A binder at this site faces a mixed chemical problem: exposed hydrocarbon and aromatic side chains, which favor burial, lie among charged groups that need water or a polar partner. The target is a ClpS core domain-containing adaptor protein from an uncultured Caudovirales phage, and the binder is a helical miniprotein of 94 residues. All structures and binding effects here are computed, and none is measured.

Target sequence: MPEIETIVEKETETVQNIKEPEKYQVIFVNDNFTPMEFVVEALMAIFHHTKAAAEKIMIDIHEKGKGTAGVFFYEIAEQKALETTHLARSKGHPLNVEIETV

Starting binder sequence: DIEEKKEEILREVRRARGKAFDAIDAYYEERLEEGEDEEELEKRVRKKLMKLSIVYLYIKRFMRESEDIEEIRELFEEVVDEFEKILEKLRKEQ

Modelled complex:
Amino acid sequence: MPEIETIVEKETETVQNIKEPEKYQVIFVNDNFTPMEFVVEALMAIFHHTKAAAEKIMIDIHEKGKGTAGVFFYEIAEQKALETTHLARSKGHPLNVEIETV
Amino acid sequence: DIEEKKEEILREVRRARGKAFDAIDAYYEERLEEGEDEEELEKRVRKKLMKLSIVYLYIKRFMRESEDIEEIRELFEEVVDEFEKILEKLRKEQ
């Protein structure tokens, strides 16, 4: 307990001069096999969109070939992209999820 | 077996970190909507994200080096507590 908190404080002080990373968008790439219903489900469950917002994003993805699910700090974007991919694969969907700087 | 149990614990650690990430993102968006200075808010949030990452990497390394599942589970409880402390500190900052 005290050991972990001490390590965190020490390491945080060591990295204080590192440049701040940019914000990242999480992008869903359209494909012909992932159900639109799954895309809406993921946007609501993982990205916390309302149903209405998720449906709008899903339509944009379908019409434009890709769409932004959300914008986050790098660490959050990375985890959300991985969570979405894991969920998709667990249901047999080939959905590609990418992250890039805004 | 041991490797399966380790992977289960790592999934729980990732789930706990994900909840903390959601809380931090919600905090950031709320304060930004309230008109807080974006540059200052970003610095504050970035520091907490770094602390969460350090805790996460610590337990990942510990699990790679240990075969004692009970010891790893005890560390997991400490990790969850540390995540909550980091969130509490963030919420108290202005």
């Amino acid at each position: 307990m005290p050991e972990i908190e001490t390590i965190v404080e020490k390491e945080t002080e060591t990295v204080q001069n590192i440049k701040e990373p940019e914000k990242y968008q999480v992008i869903f790439v359209n494909d012909n096999f992932t159900p639109m219903e799954f895309v809406v489900e993921a946007l609501m469950a993982i990205f916390h969109h309302t149903k209405a917002a998720a449906e709008k994003i899903m339509i944009d993805i379908h019409e434009k070939g890709k769409g932004t699910a959300g914008v986050f700090f790098y660490e959050i974007a990375e985890q959300k992209a991985l969570e979405t991919t894991h969920l998709a694969r667990s249901k047999g969907h080939p959905l590609n999820v990418e992250i890039e700087t805004v | 077996d041991i490797e399966e149990k380790k992977e289960e614990i790592l999934r729980e650690v990732r789930r706990a970190r994900g909840k903390a990430f959601d809380a931090i993102d919600a905090y950031y968006e709320e304060r930004l909507e309230e008109g807080e200075d974006e540059e200052e808010l970003e610095k504050r949030v970035r520091k907490k994200l770094m602390k969460l990452s350090i805790v996460y990497l610590y337990i990942k390394r510990f699990m790679r080096e240990s075969e004692d599942i009970e010891e790893i589970r005890e560390l997991f409880e400490e990790v969850v507590d540390e995540f909550e402390k980091i969130l509490e500190k963030l919420r108290k900052e202005q």

Each variant is built on the baseline, the best design so far, and compared with it. Mutations are always in the binder.

R46→K alters a helix 2 arginine that lies against target E20, P21 and F73 and forms a salt bridge with E20. Predicted binding stays put. The lysine still reaches F73 and pairs with target E22 instead, so one salt bridge seems to substitute for another. The baseline keeps R46.

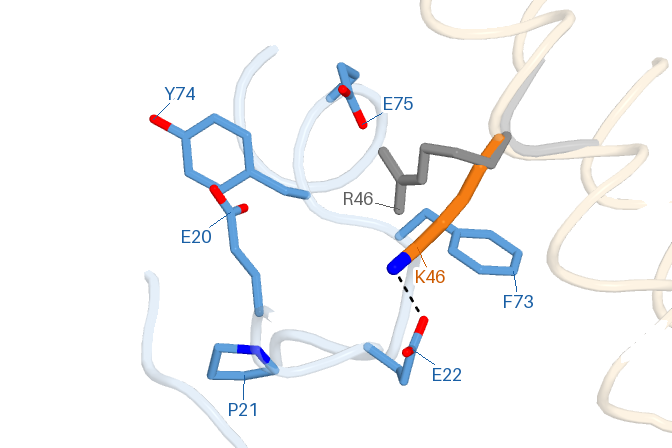
R46→K near target E20, E22 and F73, with the old side chain in gray, the new one in orange and target residues in blue. These views use one predicted model apiece and draw its polar contacts as dashes; some don't hold up in repeat predictions, and the text doesn't count them.

V55→T replaces a helix 2 valine that only grazes target I4 and V8. The resulting binder is predicted to grip the target about as firmly as the baseline. Threonine rests against I4, while binder R46 and E78 lose contact with target F73 and M1, respectively. Its similar size and branching probably make it an even trade, and it is not adopted.

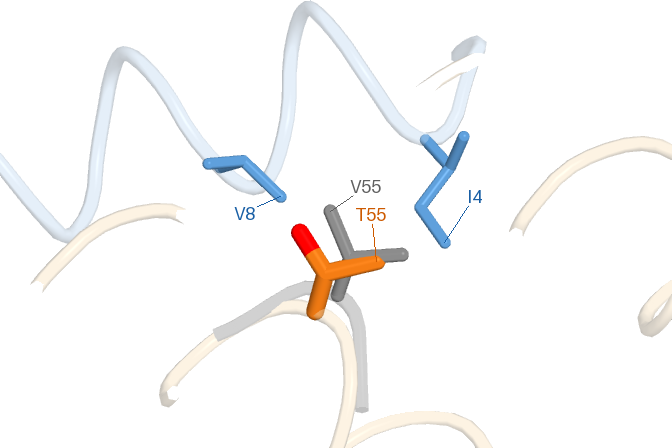
V55→T beside target I4 and V8.

D25→Q in helix 1 and E42→D in helix 2 change residues that rest on target F72 and F73, respectively. With both installed, the model gives a superior binder. The aromatic contacts persist, and target K23 now forms salt bridges with binder D42 and E38 and a hydrogen bond with binder Y28. This polar network plausibly explains the gain, though neither mutation is tested alone. Both enter the baseline.

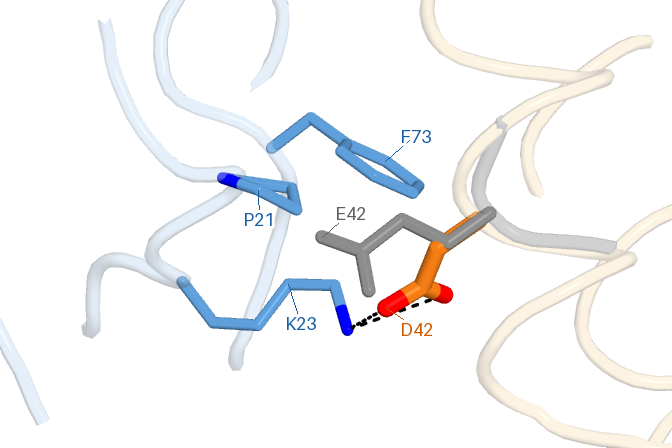
E42→D with target P21, K23 and F73.

R17→E, F21→I and E82→A come together. In helix 1, R17 hydrogen-bonds to target Q79, and F21 covers target E75, I76 and Q79; in helix 3, E82 sits against the like-charged target E5. Predicted binding drops sharply, and the model cannot place the binder reliably. Reversing a charge and removing a ring around Q79 could both be costly, but their effects cannot be separated. The variant is dropped.

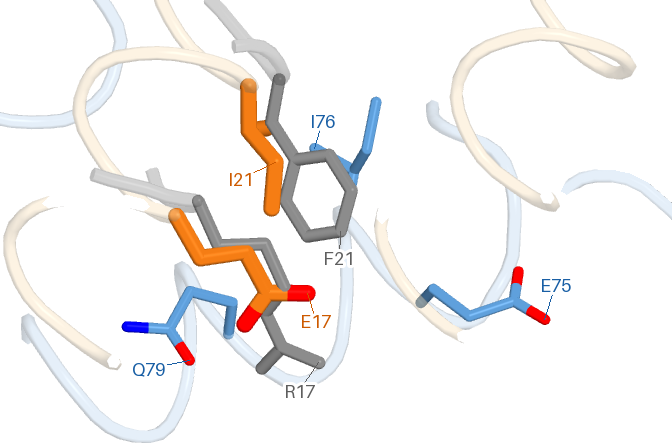
F21→I and R17→E with target E75, I76 and Q79.

I54→L and E78→R affect a helix 2 contact with target V8, E11 and T12 and a helix 3 contact with target M1. The pair yields a binder expected to hold on just as firmly. L54 keeps V8 and E11 but not T12, and R78 forms a salt bridge with target E3. The changes may offset each other, or each may matter little. Neither is kept.

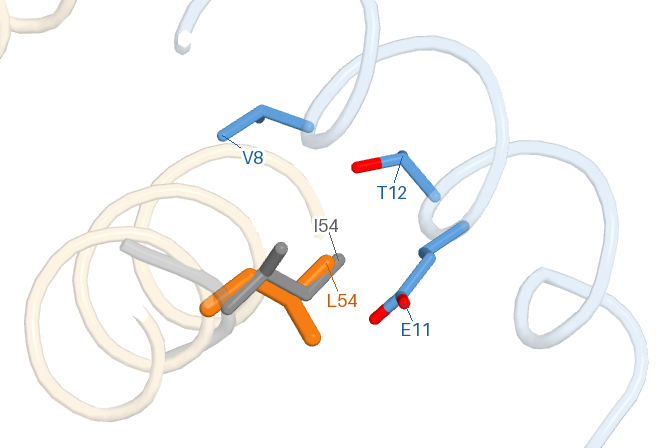
I54→L against target V8, E11 and T12.

R17→N shortens the hydrogen-bond donor to target Q79, while E78→Q neutralizes the residue touching target M1. This is predicted to be a far inferior binder, with no dependable docked arrangement. Asparagine may be too short to reach Q79. Since position 78 has already tolerated arginine, suspicion falls on the loss of R17, though it is not isolated. The baseline stands.

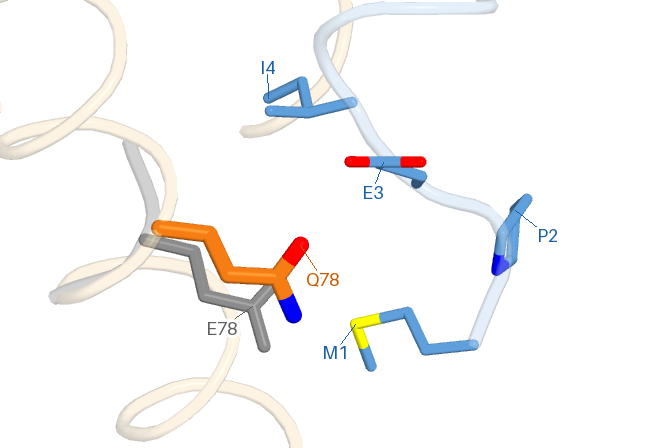
E78→Q near target M1, P2, E3 and I4.

D22→E, K47→R and I54→S span helices 1 and 2. D22 hydrogen-bonds to target H48 and pairs with target K80, K47 brushes target T12, and I54 lies over target V8, E11 and T12. Computed binding goes down. E22 keeps both polar links but approaches the like-charged target E83, and R47 only skims T12 and Q16. S54 hydrogen-bonds to E11 but leaves V8 and T12, while binder R14 and R46 lose their contacts with target Q79 and F73. Repulsion and lost nonpolar burial are both plausible costs, and the variant is set aside.

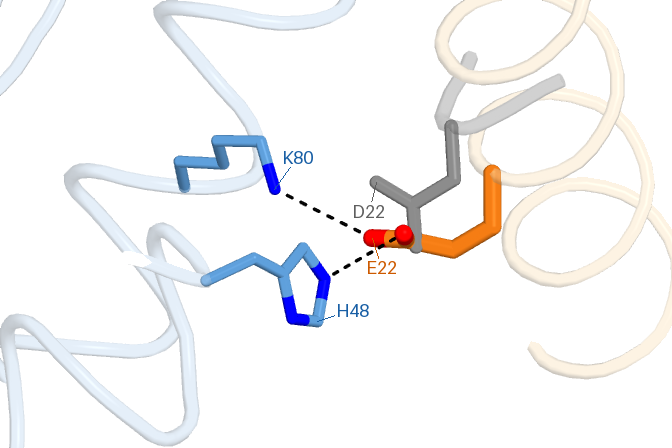
D22→E with target H48 and K80.

M50→D replaces a helix 2 methionine that lies on target T12 and V15. It yields a binder predicted to grip more firmly than the baseline. D50 gives up those contacts and sits near the like-charged target E75, so its own contacts do not explain the gain. However, binder R46 leaves target F73 and forms a salt bridge with E75, which suggests an indirect benefit through a neighbor one helical turn away. D50 joins the baseline.

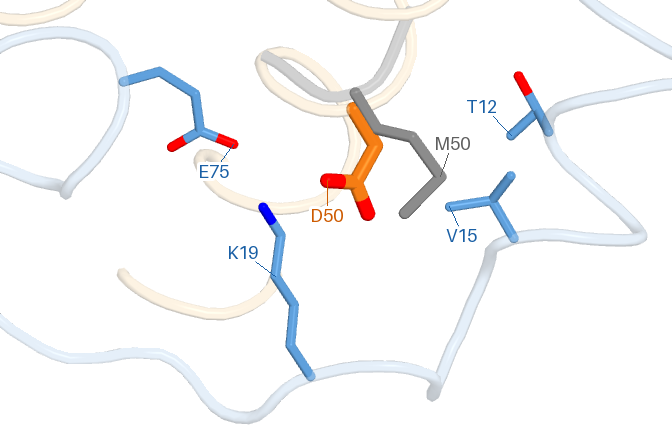
M50→D among target T12, V15, K19 and E75.

I54→M and E78→R change the residue covering target V8, E11 and T12 and one that now just grazes target I4. With these in place, the modelled binder is about equivalent. M54 trades V8 for V15, and R78 touches target M1. Position 54 appears to accept several sizable nonpolar side chains, but the baseline retains I54 and E78.

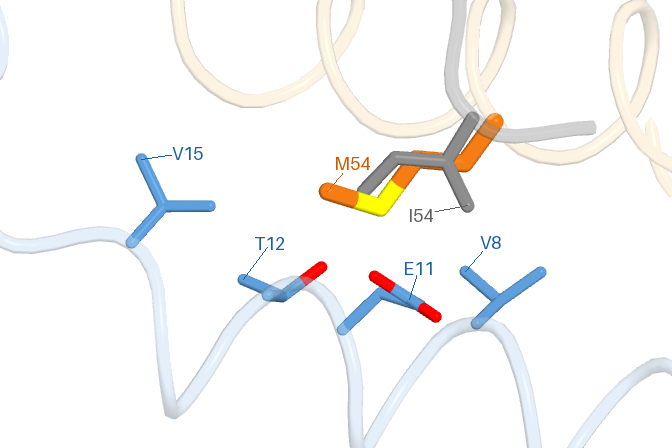
I54→M with target V8, E11, T12 and V15.

D42→N, K51→T and E71→K each alter a charge. D42 pairs with target K23 and touches P21 and F73; K51, also in helix 2, pairs with target E9 and lies along V8 and T12; E71 in helix 3 touches target M1. Predicted binding falls steeply, leaving the binder's position uncertain. Removing the charges behind the salt bridges is a likely cause, although no single mutation can be blamed. None is retained.

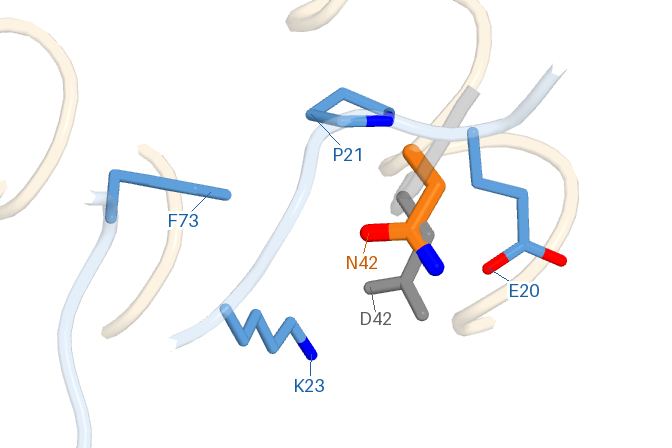
D42→N near target E20, P21, K23 and F73.

E3→P, R14→F and E40→K follow. E3 and E40 make no lasting contact with the target, while R14 in helix 1 has a backbone hydrogen bond with target Q79. The variant is predicted to hold the target more firmly. F14 keeps that bond and lies across target Q79, L82, E83 and H86, although binder K51 loses its salt bridge with target E9. Added burial under the ring is the likeliest explanation, but P3 and K40, still off the interface, may act indirectly. All three are carried forward.

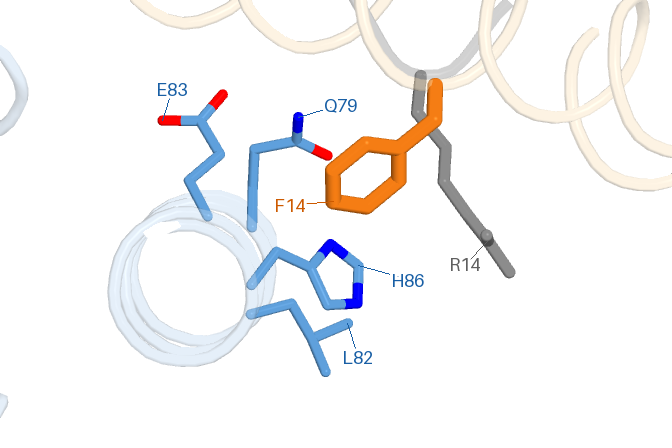
R14→F against target Q79, L82, E83 and H86.

D22→P, Q25→L and V45→T replace the partner of target H48 and K80, the contact with target F72, and a helix 2 contact with target F73. The model expects a much poorer binder and finds no trustworthy placement. Proline removes the carboxylate and may distort helix 1, while threonine brings a hydroxyl to an aromatic surface. Any of the changes could contribute, and the baseline is unchanged.

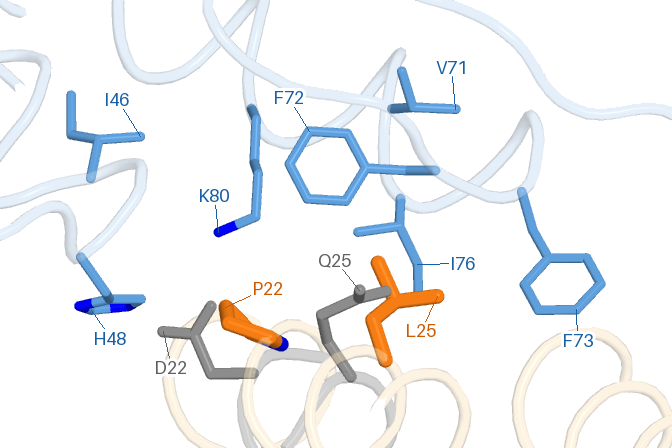
D22→P and Q25→L, laid onto the earlier design's pose, near target H48, F72, F73 and K80.

Y28→P and D42→L change residues that both touch target F73 and engage target K23, by hydrogen bond and salt bridge respectively. Predicted binding goes far down, and no convincing complex emerges. Neither replacement can offer the lysine a polar side chain, and proline may also disrupt helix 1. Both are discarded.

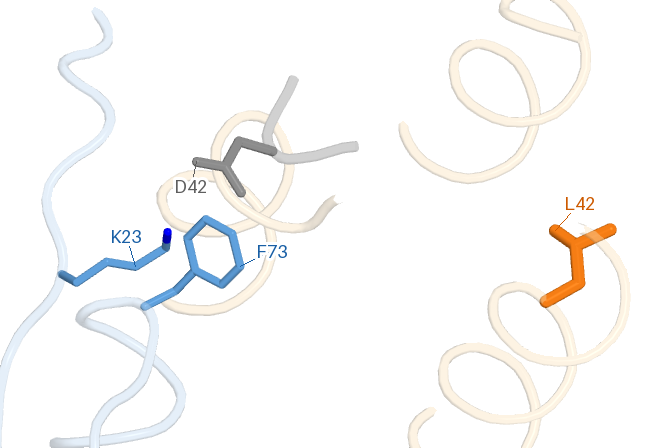
D42→L, laid onto the earlier design's pose, with target K23 and F73.

D22→L, Q25→W and D50→W replace the residues that bind target H48 and K80, rest on target F72, and sit near target E75. They yield a binder predicted to grip far less firmly, without a well-defined position. Leucine cannot supply the polar bonds of D22, and the tryptophans may crowd the interface. The causes remain entangled, and the variant is not kept.

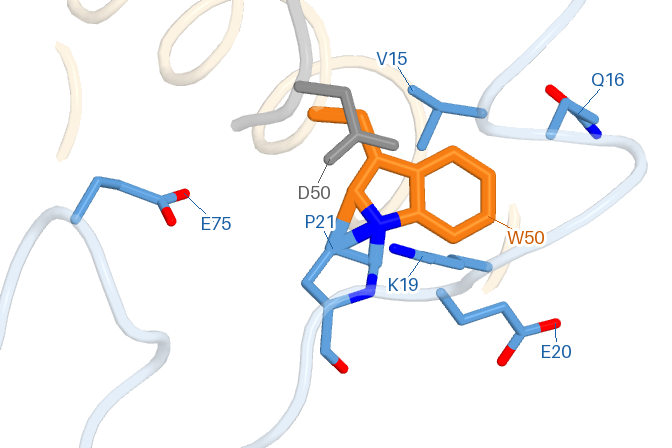
D50→W near target V15, K19, E20 and E75.

S53→K lengthens a helix 2 residue that makes only glancing contact with target E75. With it installed, the binder is expected to be roughly equivalent. K53 lies against E75 and forms salt bridges with it and with target E20. These bring no clear gain, perhaps because pairing exposed charges barely repays the loss of their hydration. S53 stays.

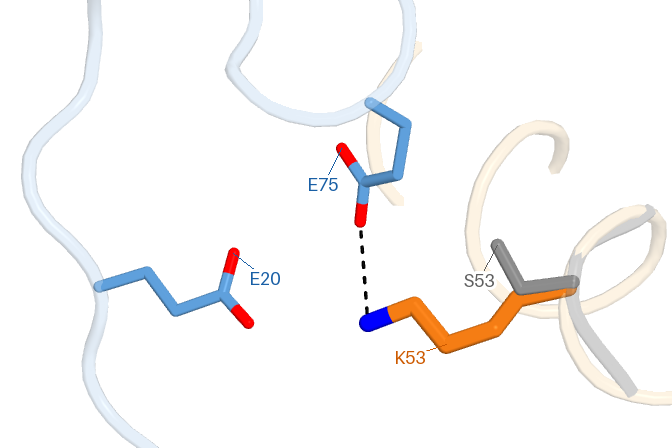
S53→K with target E20 and E75.

F14→Q and E82→Y change the ring lying across target Q79, L82, E83 and H86 and a glutamate touching target I4. Modelled binding goes down. Q14 keeps only the backbone hydrogen bond. Y82 reaches target I4, E5 and V8, and binder V79 also meets I4. The result fits a useful role for the F14 ring, though a cost from Y82 cannot be excluded. The baseline keeps F14 and E82.

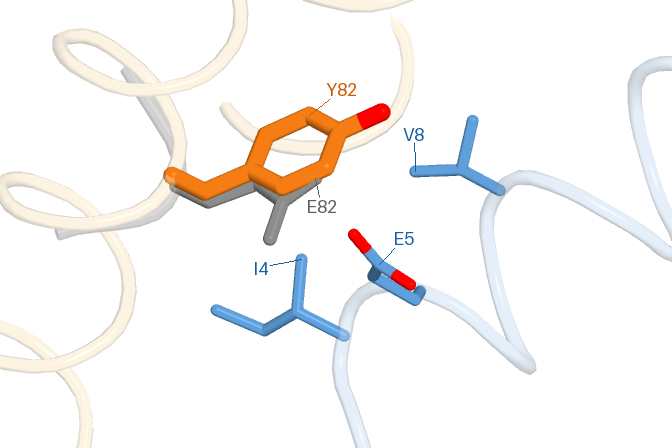
E82→Y beside target I4, E5 and V8.

Y28→W, D50→N and F62→I alter a tyrosine that hydrogen-bonds to target K23 and touches F73, the aspartate near target E75, and a helix 2 residue with no steady partner on the target. The predicted grip is about as firm as before. W28 keeps F73 but loses K23, N50 touches target V15 and removes the like-charge pairing, and I62 stays off the interface. Unless effects cancel, neither the Y28 hydroxyl nor the D50 charge seems essential. The baseline remains.

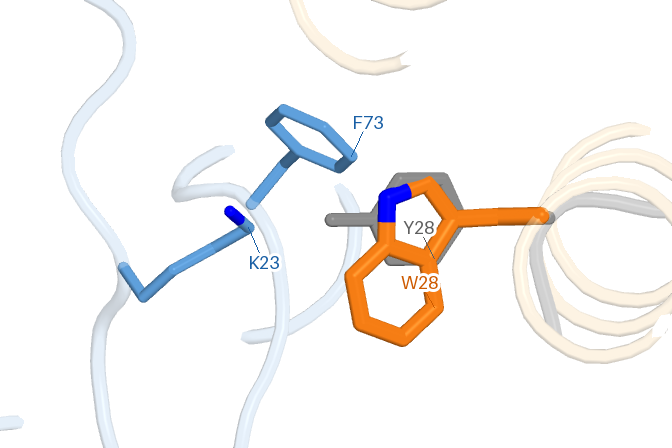
Y28→W with target K23 and F73.

The best design overall carries E3→P, R14→F, D25→Q, E40→K, E42→D and M50→D. It is predicted to bind far better than the start, with a confidently modelled interface.

Final binder sequence: DIPEKKEEILREVFRARGKAFDAIQAYYEERLEEGEDEEKLDKRVRKKLDKLSIVYLYIKRFMRESEDIEEIRELFEEVVDEFEKILEKLRKEQ

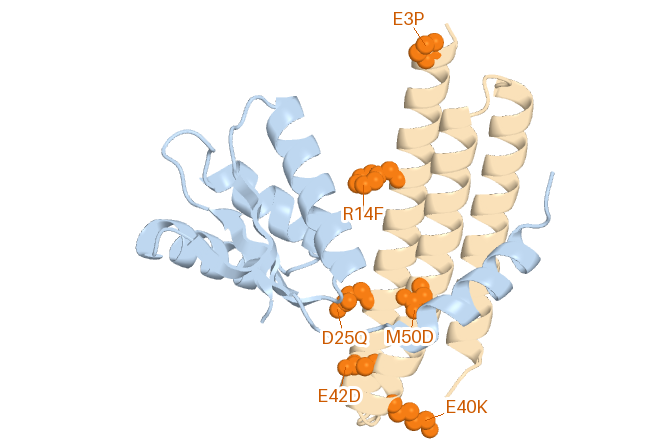
The final complex, with the target in pale blue, the binder in pale orange and side chains that differ from the start as orange spheres.

The predictions favor nonpolar cover bordered by well-placed polar partners, though most positions are tested only in combination. In helix 1, they favor an aromatic ring at binder position 14 over target L82 and H86, R17 and F21 around target Q79, and D22 between target H48 and K80. Target F72 and F73 are covered by binder Q25, an aromatic residue at 28, V45 and L49, with the carboxylates of binder E38 and D42 meeting target K23. In helix 2, a small polar residue at 50 is favored over methionine, with R46 pairing with target E75. A sizable nonpolar residue suits position 54, which joins binder V55, Y58 and L75 along the target's N-terminal helix.

The predictions argue against variants that put proline in the contacting stretch of helix 1, replace R17, strip the charge from D22 or D42, or add several bulky hydrophobic groups at polar positions. Extra salt bridges from positions 53 or 78 bring no evident predicted benefit.